The target is an arsenate reductase from Chloroflexota, or possibly one domain of it. The binder, a nanobody, sits on a mostly helical site that mixes hydrophobic and acidic side chains. All effects on binding, like the structures behind them, are computed rather than measured.

Target sequence: MSAEEIKKLSKMSSVDEMFAWRSPSSKPYRDLRGKATDDELIEMMVNEPRFIRRPILTDWSQVVFGFKQGAYDELI

Starting nanobody: QLQLVESGGGLVQAGGSMRLSCAASGTILIGLTGWHRQAPGKQRELVAKIYRHVTIYDDSVKGRFTISRDNTKNTVYLQMNSLKVEDTAVYYCAAYLPYHASVKYWGQGTQVTVSS

In silico complex, binder last:
Amino acid sequence: MSAEEIKKLSKMSSVDEMFAWRSPSSKPYRDLRGKATDDELIEMMVNEPRFIRRPILTDWSQVVFGFKQGAYDELI
Amino acid sequence: QLQLVESGGGLVQAGGSMRLSCAASGTILIGLTGWHRQAPGKQRELVAKIYRHVTIYDDSVKGRFTISRDNTKNTVYLQMNSLKVEDTAVYYCAAYLPYHASVKYWGQGTQVTVSS
Repeated sequence: MSAEEIKKLSKMSSVDEMFAWRSPSSKPYRDLRGKATDDELIEMMVNEPRFIRRPILTDWSQVVFGFKQGAYDELI
Repeated sequence: QLQLVESGGGLVQAGGSMRLSCAASGTILIGLTGWHRQAPGKQRELVAKIYRHVTIYDDSVKGRFTISRDNTKNTVYLQMNSLKVEDTAVYYCAAYLPYHASVKYWGQGTQVTVSS
């Protein structure tokens, strides 16, 4: 996923919601939450896709990151 | 391949200061890098880590220790001020490969002994 695509998706929600903080791959980096800039986190996600929270559901006006019961009901 | 060499340890009186260095060779330190310590009979614990401009400290060393990086020397430092006897430990430099979560390199360690 390109930096432009990551920026576009994160603007519909937030970089914090997009970043996979609970993933085992993110464990050494969890303390960066609330301290790292959006651009630093975006660079991490560009270089390591495992830092992107999955699945991603979007119609390009709204986005949902990760599995949430009922969250997908508002997307067509 | 990354190699890490610590230096700067030794004996210091309580209240004193000491600066540890971790020189890296083989590749440039661009990932998460930090210092851990292991006191006798205890588990190795995080002291401080640095990623880009973000620094993270264990509560026991906040305000006394400062981690920093000099990219021109490929070196990470730990400035230790107001040292206490409980800071006595072997201090290890640790680095992750860029953007990797599970692979990291350790130095051989340097002894820091704080006498009262």

Numbering runs sequentially along each chain and follows no antibody scheme. At the start, CDR1 touches target Pro28 and Tyr29, CDR2 spans residues from Pro28 to Met44, and CDR3 reaches both the Pro28 region and a patch around target Asn47. Each round mutates the parent sequence, meaning the best design so far, and is judged against it.

## Round 1: positions 52 and 56

The pair p.Arg52Asn + p.Ile56Arg is predicted to be strongly deleterious. In the parent sequence, binder Arg52 forms a salt bridge with target Glu43, while binder Ile56 rests against target Asp31 and Lys35. The variant cannot be placed reliably, so any explanation is an inference: asparagine gives up the charge pairing, and the new arginine may sit poorly beside the positive Lys35.

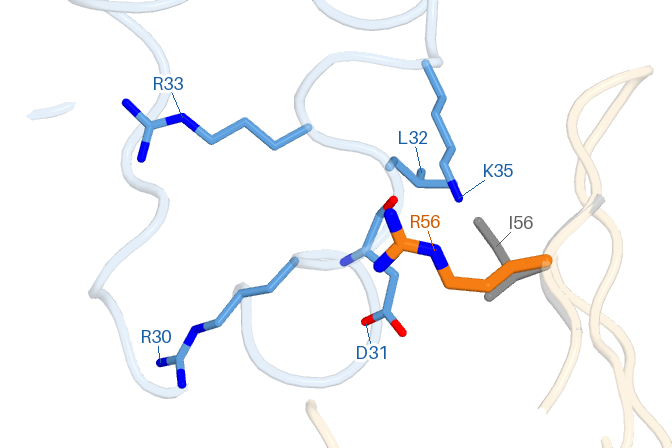
Mutation p.Ile56Arg overlaid on the parent pose, with the old side chain gray, the new one orange, and target residues including Asp31 and Lys35 blue. Only one of the repeated predictions is pictured each time, with dashes for its possible hydrogen bonds; the description keeps to bonds found in a majority of the models.

## Round 2: positions 96 and 100

In silico, p.Tyr96Met + p.His100Glu is about neutral and is not kept. Binder Met96 covers target Pro28 as tyrosine does, and also reaches Tyr29. Binder position 100 retains its backbone hydrogen bond to that Tyr29, which may explain why a different side chain is tolerated.

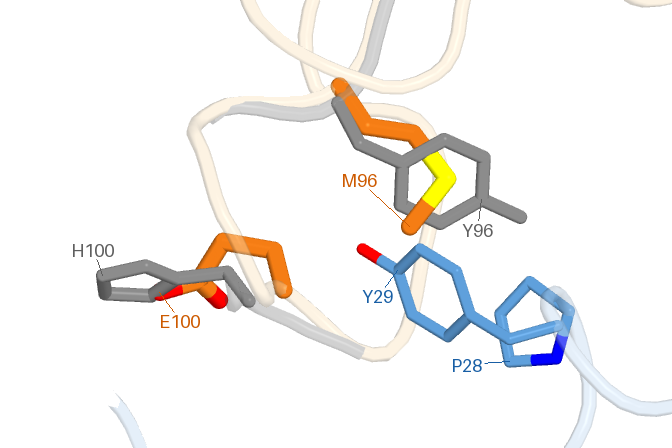
Mutations p.Tyr96Met + p.His100Glu beside target Pro28 and Tyr29.

## Round 3: positions 52 and 99

The variant p.Arg52Lys + p.Tyr99Asn outperforms the parent sequence in silico, and both mutations carry forward. Binder Lys52 preserves the salt bridge to target Glu43. Binder Tyr99 lies against target Met44, Asn47, Glu48 and Phe51, whereas the smaller Asn99 only grazes Asn47 and Glu48.

Nearby contacts shift: binder Pro98 meets target Asn47, and binder Ala101 takes over from His100 in making a backbone hydrogen bond to target Tyr29. Losing the ring may let CDR3 settle more comfortably, although neither mutation is tested alone.

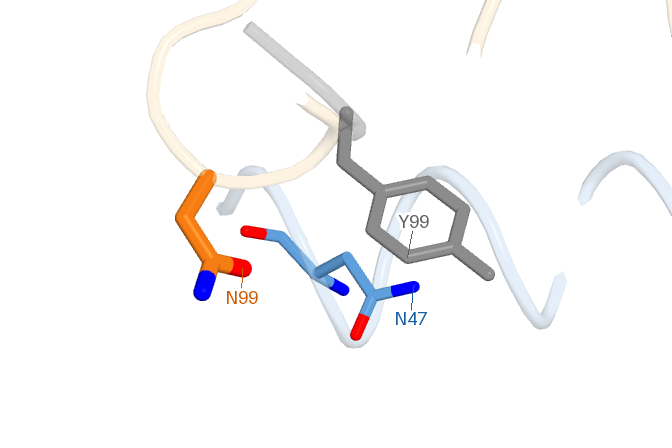
Mutation p.Tyr99Asn near target Asn47, with the old binder overlaid on the new pose.

## Round 4: positions 51 and 96

Combining p.Tyr51Ile + p.Tyr96Arg is expected to reduce affinity sharply. In the parent sequence, binder Tyr51 lies against target Leu32 and Met44, and binder Tyr96 against target Pro28. No dependable model of the new complex emerges. Isoleucine may lack the ring's reach, and a charged arginine may be a poor partner for nonpolar proline.

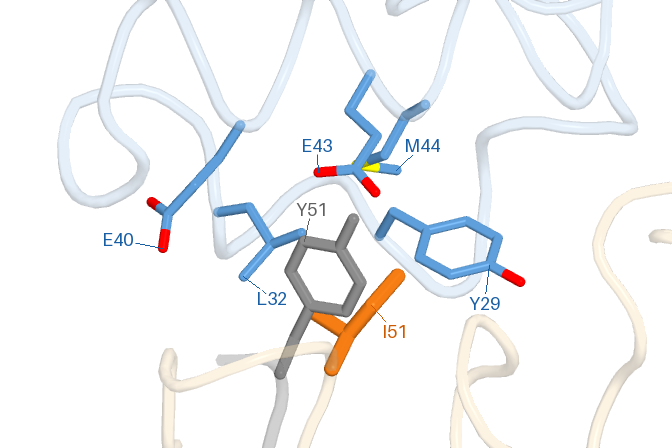
Mutation p.Tyr51Ile among target Tyr29, Leu32, Glu40, Glu43 and Met44.

## Round 5: positions 56 and 98

With p.Ile56Tyr + p.Pro98Ser, the design underperforms badly in silico. The original binder residues touch target Asp31 and Asn47, respectively, but the variant's placement is too uncertain to assign contacts. Crowding by tyrosine or a looser CDR3 without proline could be responsible.

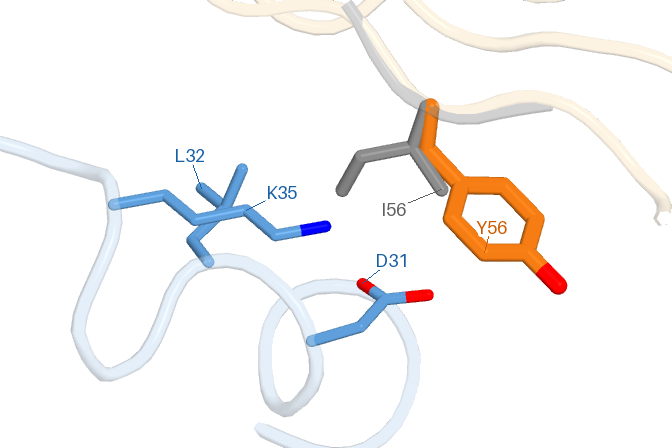
Mutation p.Ile56Tyr overlaid on the parent pose, near target Asp31, Leu32 and Lys35.

## Round 6: positions 52 and 101

The mutations p.Lys52Arg + p.Ala101Pro leave predicted affinity essentially unchanged, so the parent sequence stays. Either basic residue at binder position 52 pairs with target Glu43. Binder Pro101 keeps alanine's backbone hydrogen bond to target Tyr29 and its packing against Glu48 and Phe51, while other packing moves from Tyr29 to Asn47. Binder Pro98 loses its own contact with Asn47, so gains and losses may cancel.

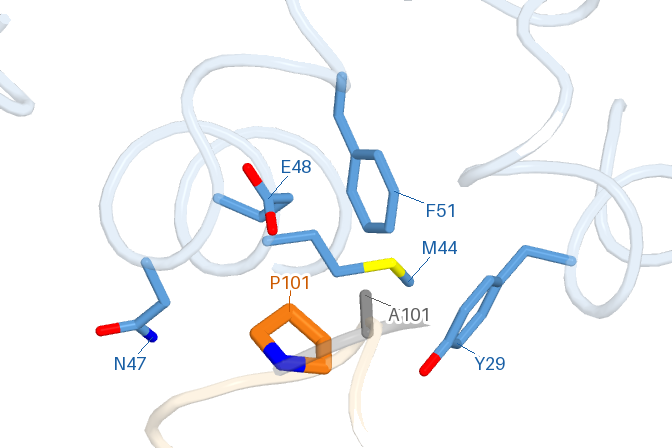
Mutation p.Ala101Pro with target Tyr29, Met44, Asn47, Glu48 and Phe51.

## Round 7: positions 52 and 99

The pair p.Lys52Arg + p.Asn99Asp is predicted to be neutral and is not adopted. The salt bridge to target Glu43 persists, and binder Asp99, like asparagine, only brushes target Asn47 and Glu48. So marginal a contact may explain why an added negative charge is tolerated near a glutamate.

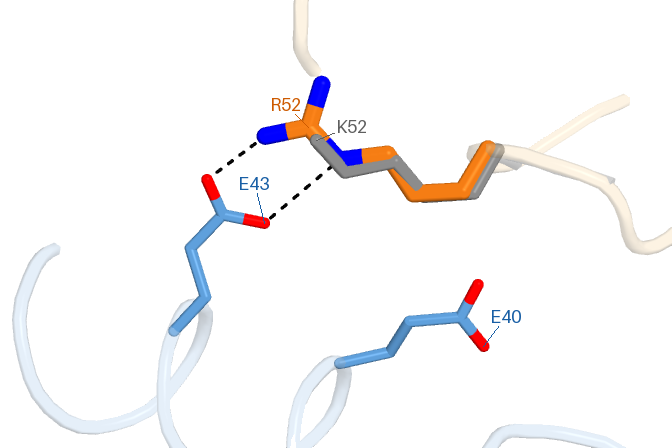
Mutation p.Lys52Arg beside target Glu40 and Glu43.

## Round 8: positions 49 and 96

For p.Lys49Val + p.Tyr96His, the expected result is a large drop in affinity. Binder Lys49 forms a salt bridge with target Asp31 and a hydrogen bond to the backbone of Pro28, and valine's side chain can make neither. Histidine also offers Pro28 a smaller, more polar ring than binder Tyr96 does. Either change could matter, and the variant has no trustworthy pose to consult.

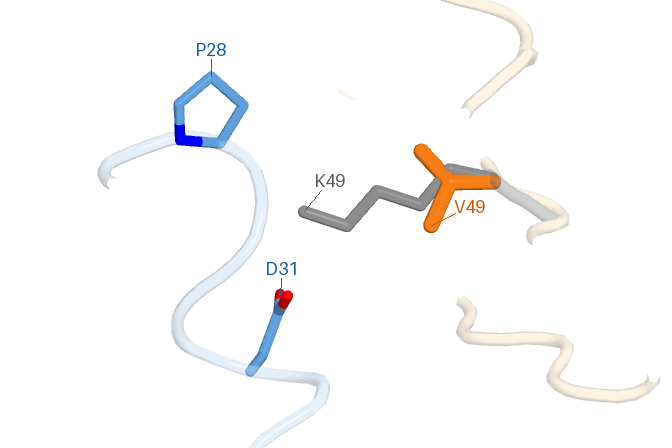
Mutation p.Lys49Val overlaid on the parent pose, near target Pro28 and Asp31.

## Round 9: positions 52 and 54

Together, p.Lys52Arg + p.Val54Thr are expected to enhance affinity, and both enter the parent sequence. Threonine resembles valine in shape but carries a hydroxyl. Binder Thr54 stays against target Lys35 and Ala36, gives up target Leu32, and adds side-chain and backbone hydrogen bonds to Glu40.

Binder His53 also gains a backbone hydrogen bond to target Glu40, while binder Tyr51 leaves target Leu32 and hydrogen-bonds to Glu43. Since binder Arg52 simply repeats lysine's contacts, this polar network is the likelier explanation, though threonine is not tested alone.

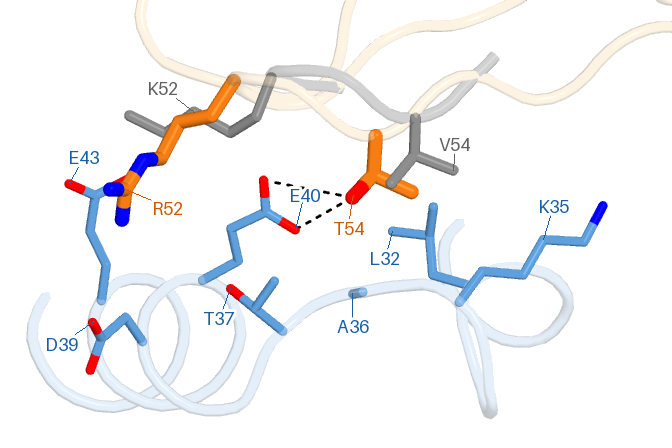
Mutations p.Lys52Arg + p.Val54Thr with target residues including Lys35, Ala36, Glu40 and Glu43.

## Round 10: positions 51 and 101

The variant p.Tyr51Phe + p.Ala101Gly underperforms in silico. Binder Phe51 still contacts target Glu40 and Met44 but lacks the hydroxyl to hydrogen-bond with Glu43. Binder Gly101 keeps the backbone hydrogen bond that alanine now makes to target Glu48, yet loses the packing against Tyr29, Glu48 and Phe51. New backbone bonds from binder Asn99 and His100 to target Glu48 apparently do not compensate.

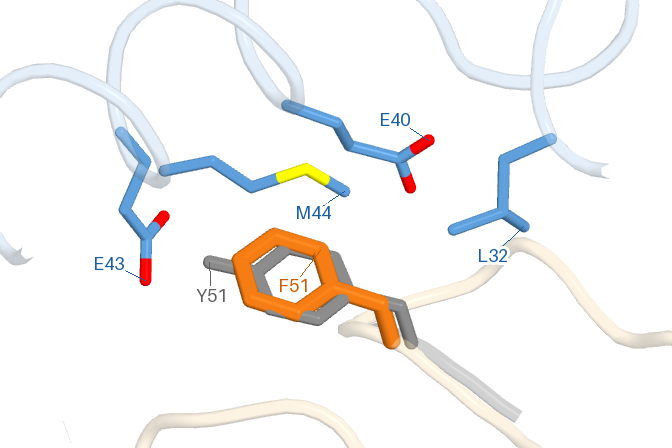
Mutation p.Tyr51Phe among target Leu32, Glu40, Glu43 and Met44.

## Round 11: positions 56 and 101

Introducing p.Ile56His + p.Ala101Tyr is predicted to be highly deleterious. Binder Ile56 now nestles against target Asp31, Leu32 and Lys35, and binder Ala101 against target Tyr29, Glu48 and Phe51. The variant finds no convincing placement. Histidine may replace an aliphatic contact poorly, and tyrosine may be too large for alanine's space.

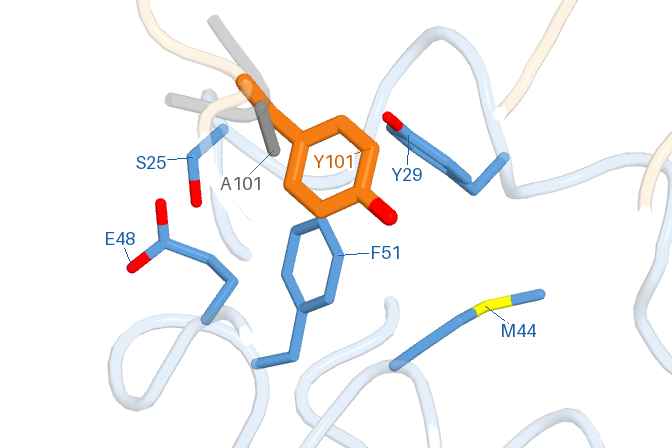
Mutation p.Ala101Tyr overlaid on the parent pose, near target Tyr29, Glu48 and Phe51.

## Round 12: positions 51 and 52

A design carrying p.Tyr51Pro + p.Arg52Lys underperforms by a wide margin in silico. Its contacts cannot be modelled with confidence. Lysine serves at binder position 52 in an earlier parent sequence, so suspicion falls on proline. It removes the ring that meets target Glu40 and Met44 and the hydroxyl that bonds to Glu43, and it may distort CDR2.

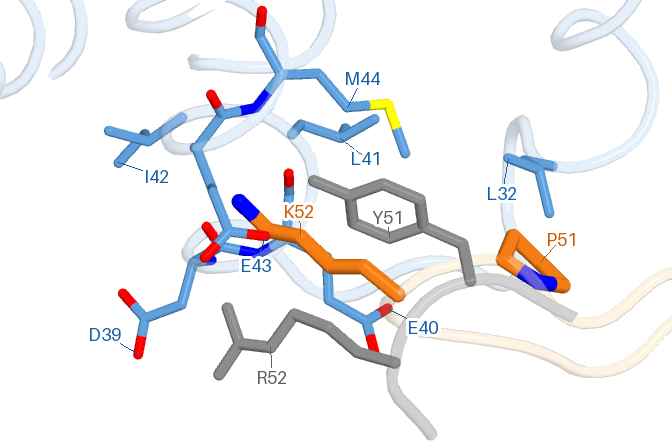
Mutations p.Tyr51Pro + p.Arg52Lys overlaid on the parent pose, near target Glu40, Glu43 and Met44.

## Round 13: positions 32 and 96

With p.Leu32Ala + p.Tyr96Trp, affinity is expected to fall steeply. Binder Leu32 and Tyr96 both press on target Pro28, and the leucine also touches target Tyr29. Shrinking one while enlarging the other yields no reliable pose, perhaps because alanine leaves a gap or tryptophan does not fit.

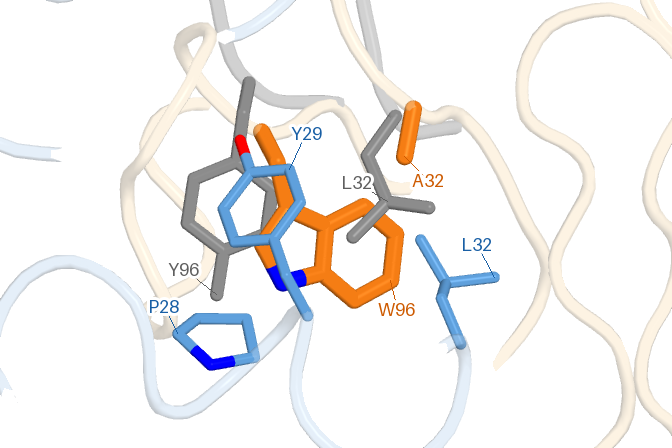
Mutations p.Leu32Ala + p.Tyr96Trp overlaid on the parent pose, beside target Pro28, Tyr29 and Leu32.

## Round 14: positions 98 and 101

The pair p.Pro98Leu + p.Ala101Pro is predicted to be beneficial and is carried forward. Where binder Pro98 simply rests on target Asn47, Leu98 makes a backbone hydrogen bond to it and reaches target Glu43. Binder Pro101 lies against target Asn47, Glu48 and Phe51, and its backbone bond goes to Tyr29 in place of alanine's to Glu48. Binder Ser102 gains a hydrogen bond to that glutamate.

Pro101 belongs to a neutral pair in round 6, so the gain may depend on Leu98, the combination or the changed background.

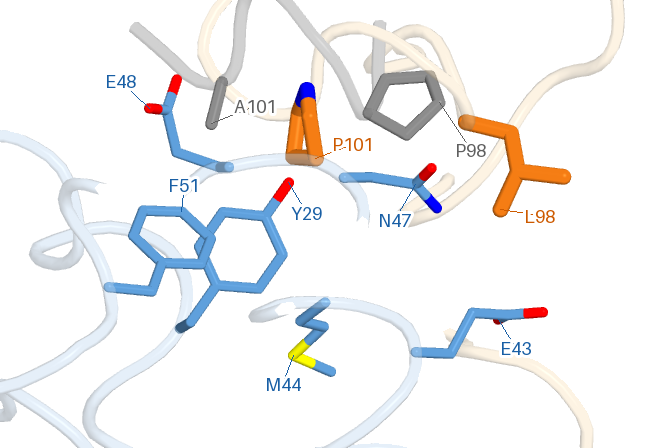
Mutations p.Pro98Leu + p.Ala101Pro with target Tyr29, Glu43, Asn47, Glu48 and Phe51.

## Round 15: positions 54 and 96

In silico, p.Thr54Val + p.Tyr96His greatly underperforms the parent sequence. Binder Val54 regains target Leu32 but loses threonine's hydrogen bond to Glu40. Backbone bonds from binder His53 to target Glu40 and from binder Leu98 to target Asn47 also disappear. Binder His96 still touches target Pro28, yet it features in round 8's large loss too, so the blame cannot go to valine alone.

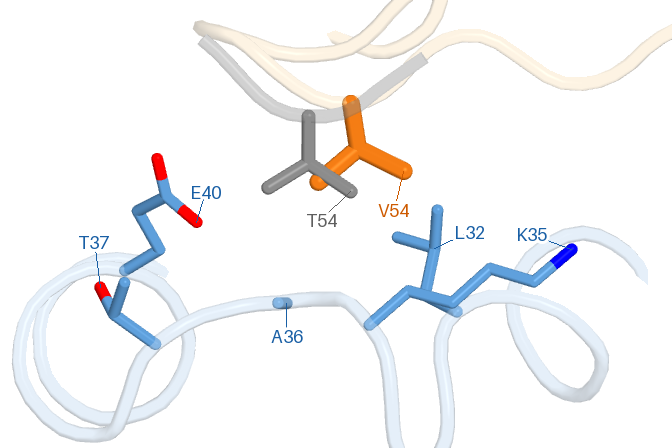
Mutation p.Thr54Val near target Leu32, Lys35, Ala36, Thr37 and Glu40.

## Round 16: positions 54 and 56

The combination p.Thr54Ala + p.Ile56Asn is expected to reduce affinity severely. Binder Ala54 touches target Leu32, Lys35 and Ala36 but has no hydroxyl for Glu40. Binder Asn56 gains a hydrogen bond to target Asp31 while losing isoleucine's contacts with target Leu32 and Lys35. The new bond seems a poor trade for these losses.

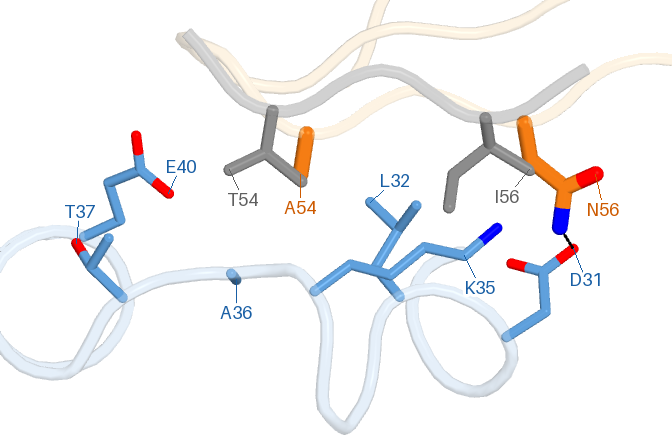
Mutations p.Thr54Ala + p.Ile56Asn with target Asp31, Leu32, Lys35, Ala36 and Glu40.

## What the predictions favor

The best design comes from round 14 and differs from the start by p.Val54Thr + p.Pro98Leu + p.Tyr99Asn + p.Ala101Pro, with position 52 back at arginine. It far outperforms the start in silico, and its interface is modelled with moderate confidence.

Final nanobody: QLQLVESGGGLVQAGGSMRLSCAASGTILIGLTGWHRQAPGKQRELVAKIYRHTTIYDDSVKGRFTISRDNTKNTVYLQMNSLKVEDTAVYYCAAYLLNHPSVKYWGQGTQVTVSS

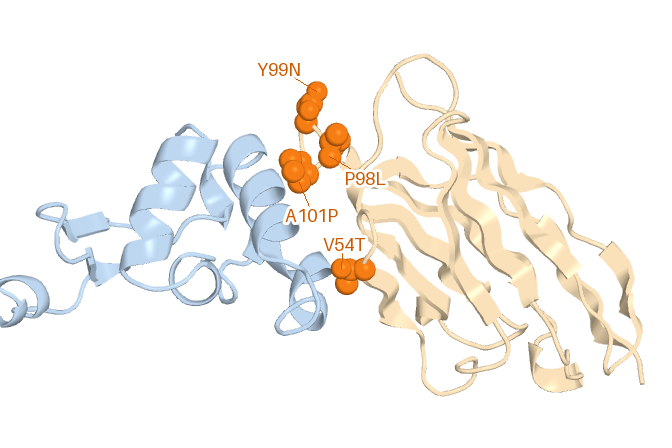
The whole final complex, with the target pale blue, the binder pale orange, and side chains that differ from the start as orange spheres.

Because mutations come in pairs, preferences at single positions remain inferences. The predictions favor a CDR2 that complements the target's acids: binder Lys49 for target Asp31, arginine or lysine at 52 for target Glu43, and hydroxyls on binder Tyr51 and Thr54 for target Glu43 and Glu40. Nonpolar packing supports these bonds, with binder Ile56 against target Leu32 and Lys35, and binder Leu32 and Tyr96 over target Pro28. Methionine also appears acceptable at 96. Further along CDR3, the favored arrangement is Leu98 with a compact Pro101 and a small polar residue at 99.

The changes to avoid are those seen in designs with weaker predicted binding: removing the positive charge at binder position 49 or 52, dropping the hydroxyl at 51 or 54, shrinking 32, putting polar or bulky residues at 56, placing arginine, histidine or tryptophan at 96, and using glycine or tyrosine at 101.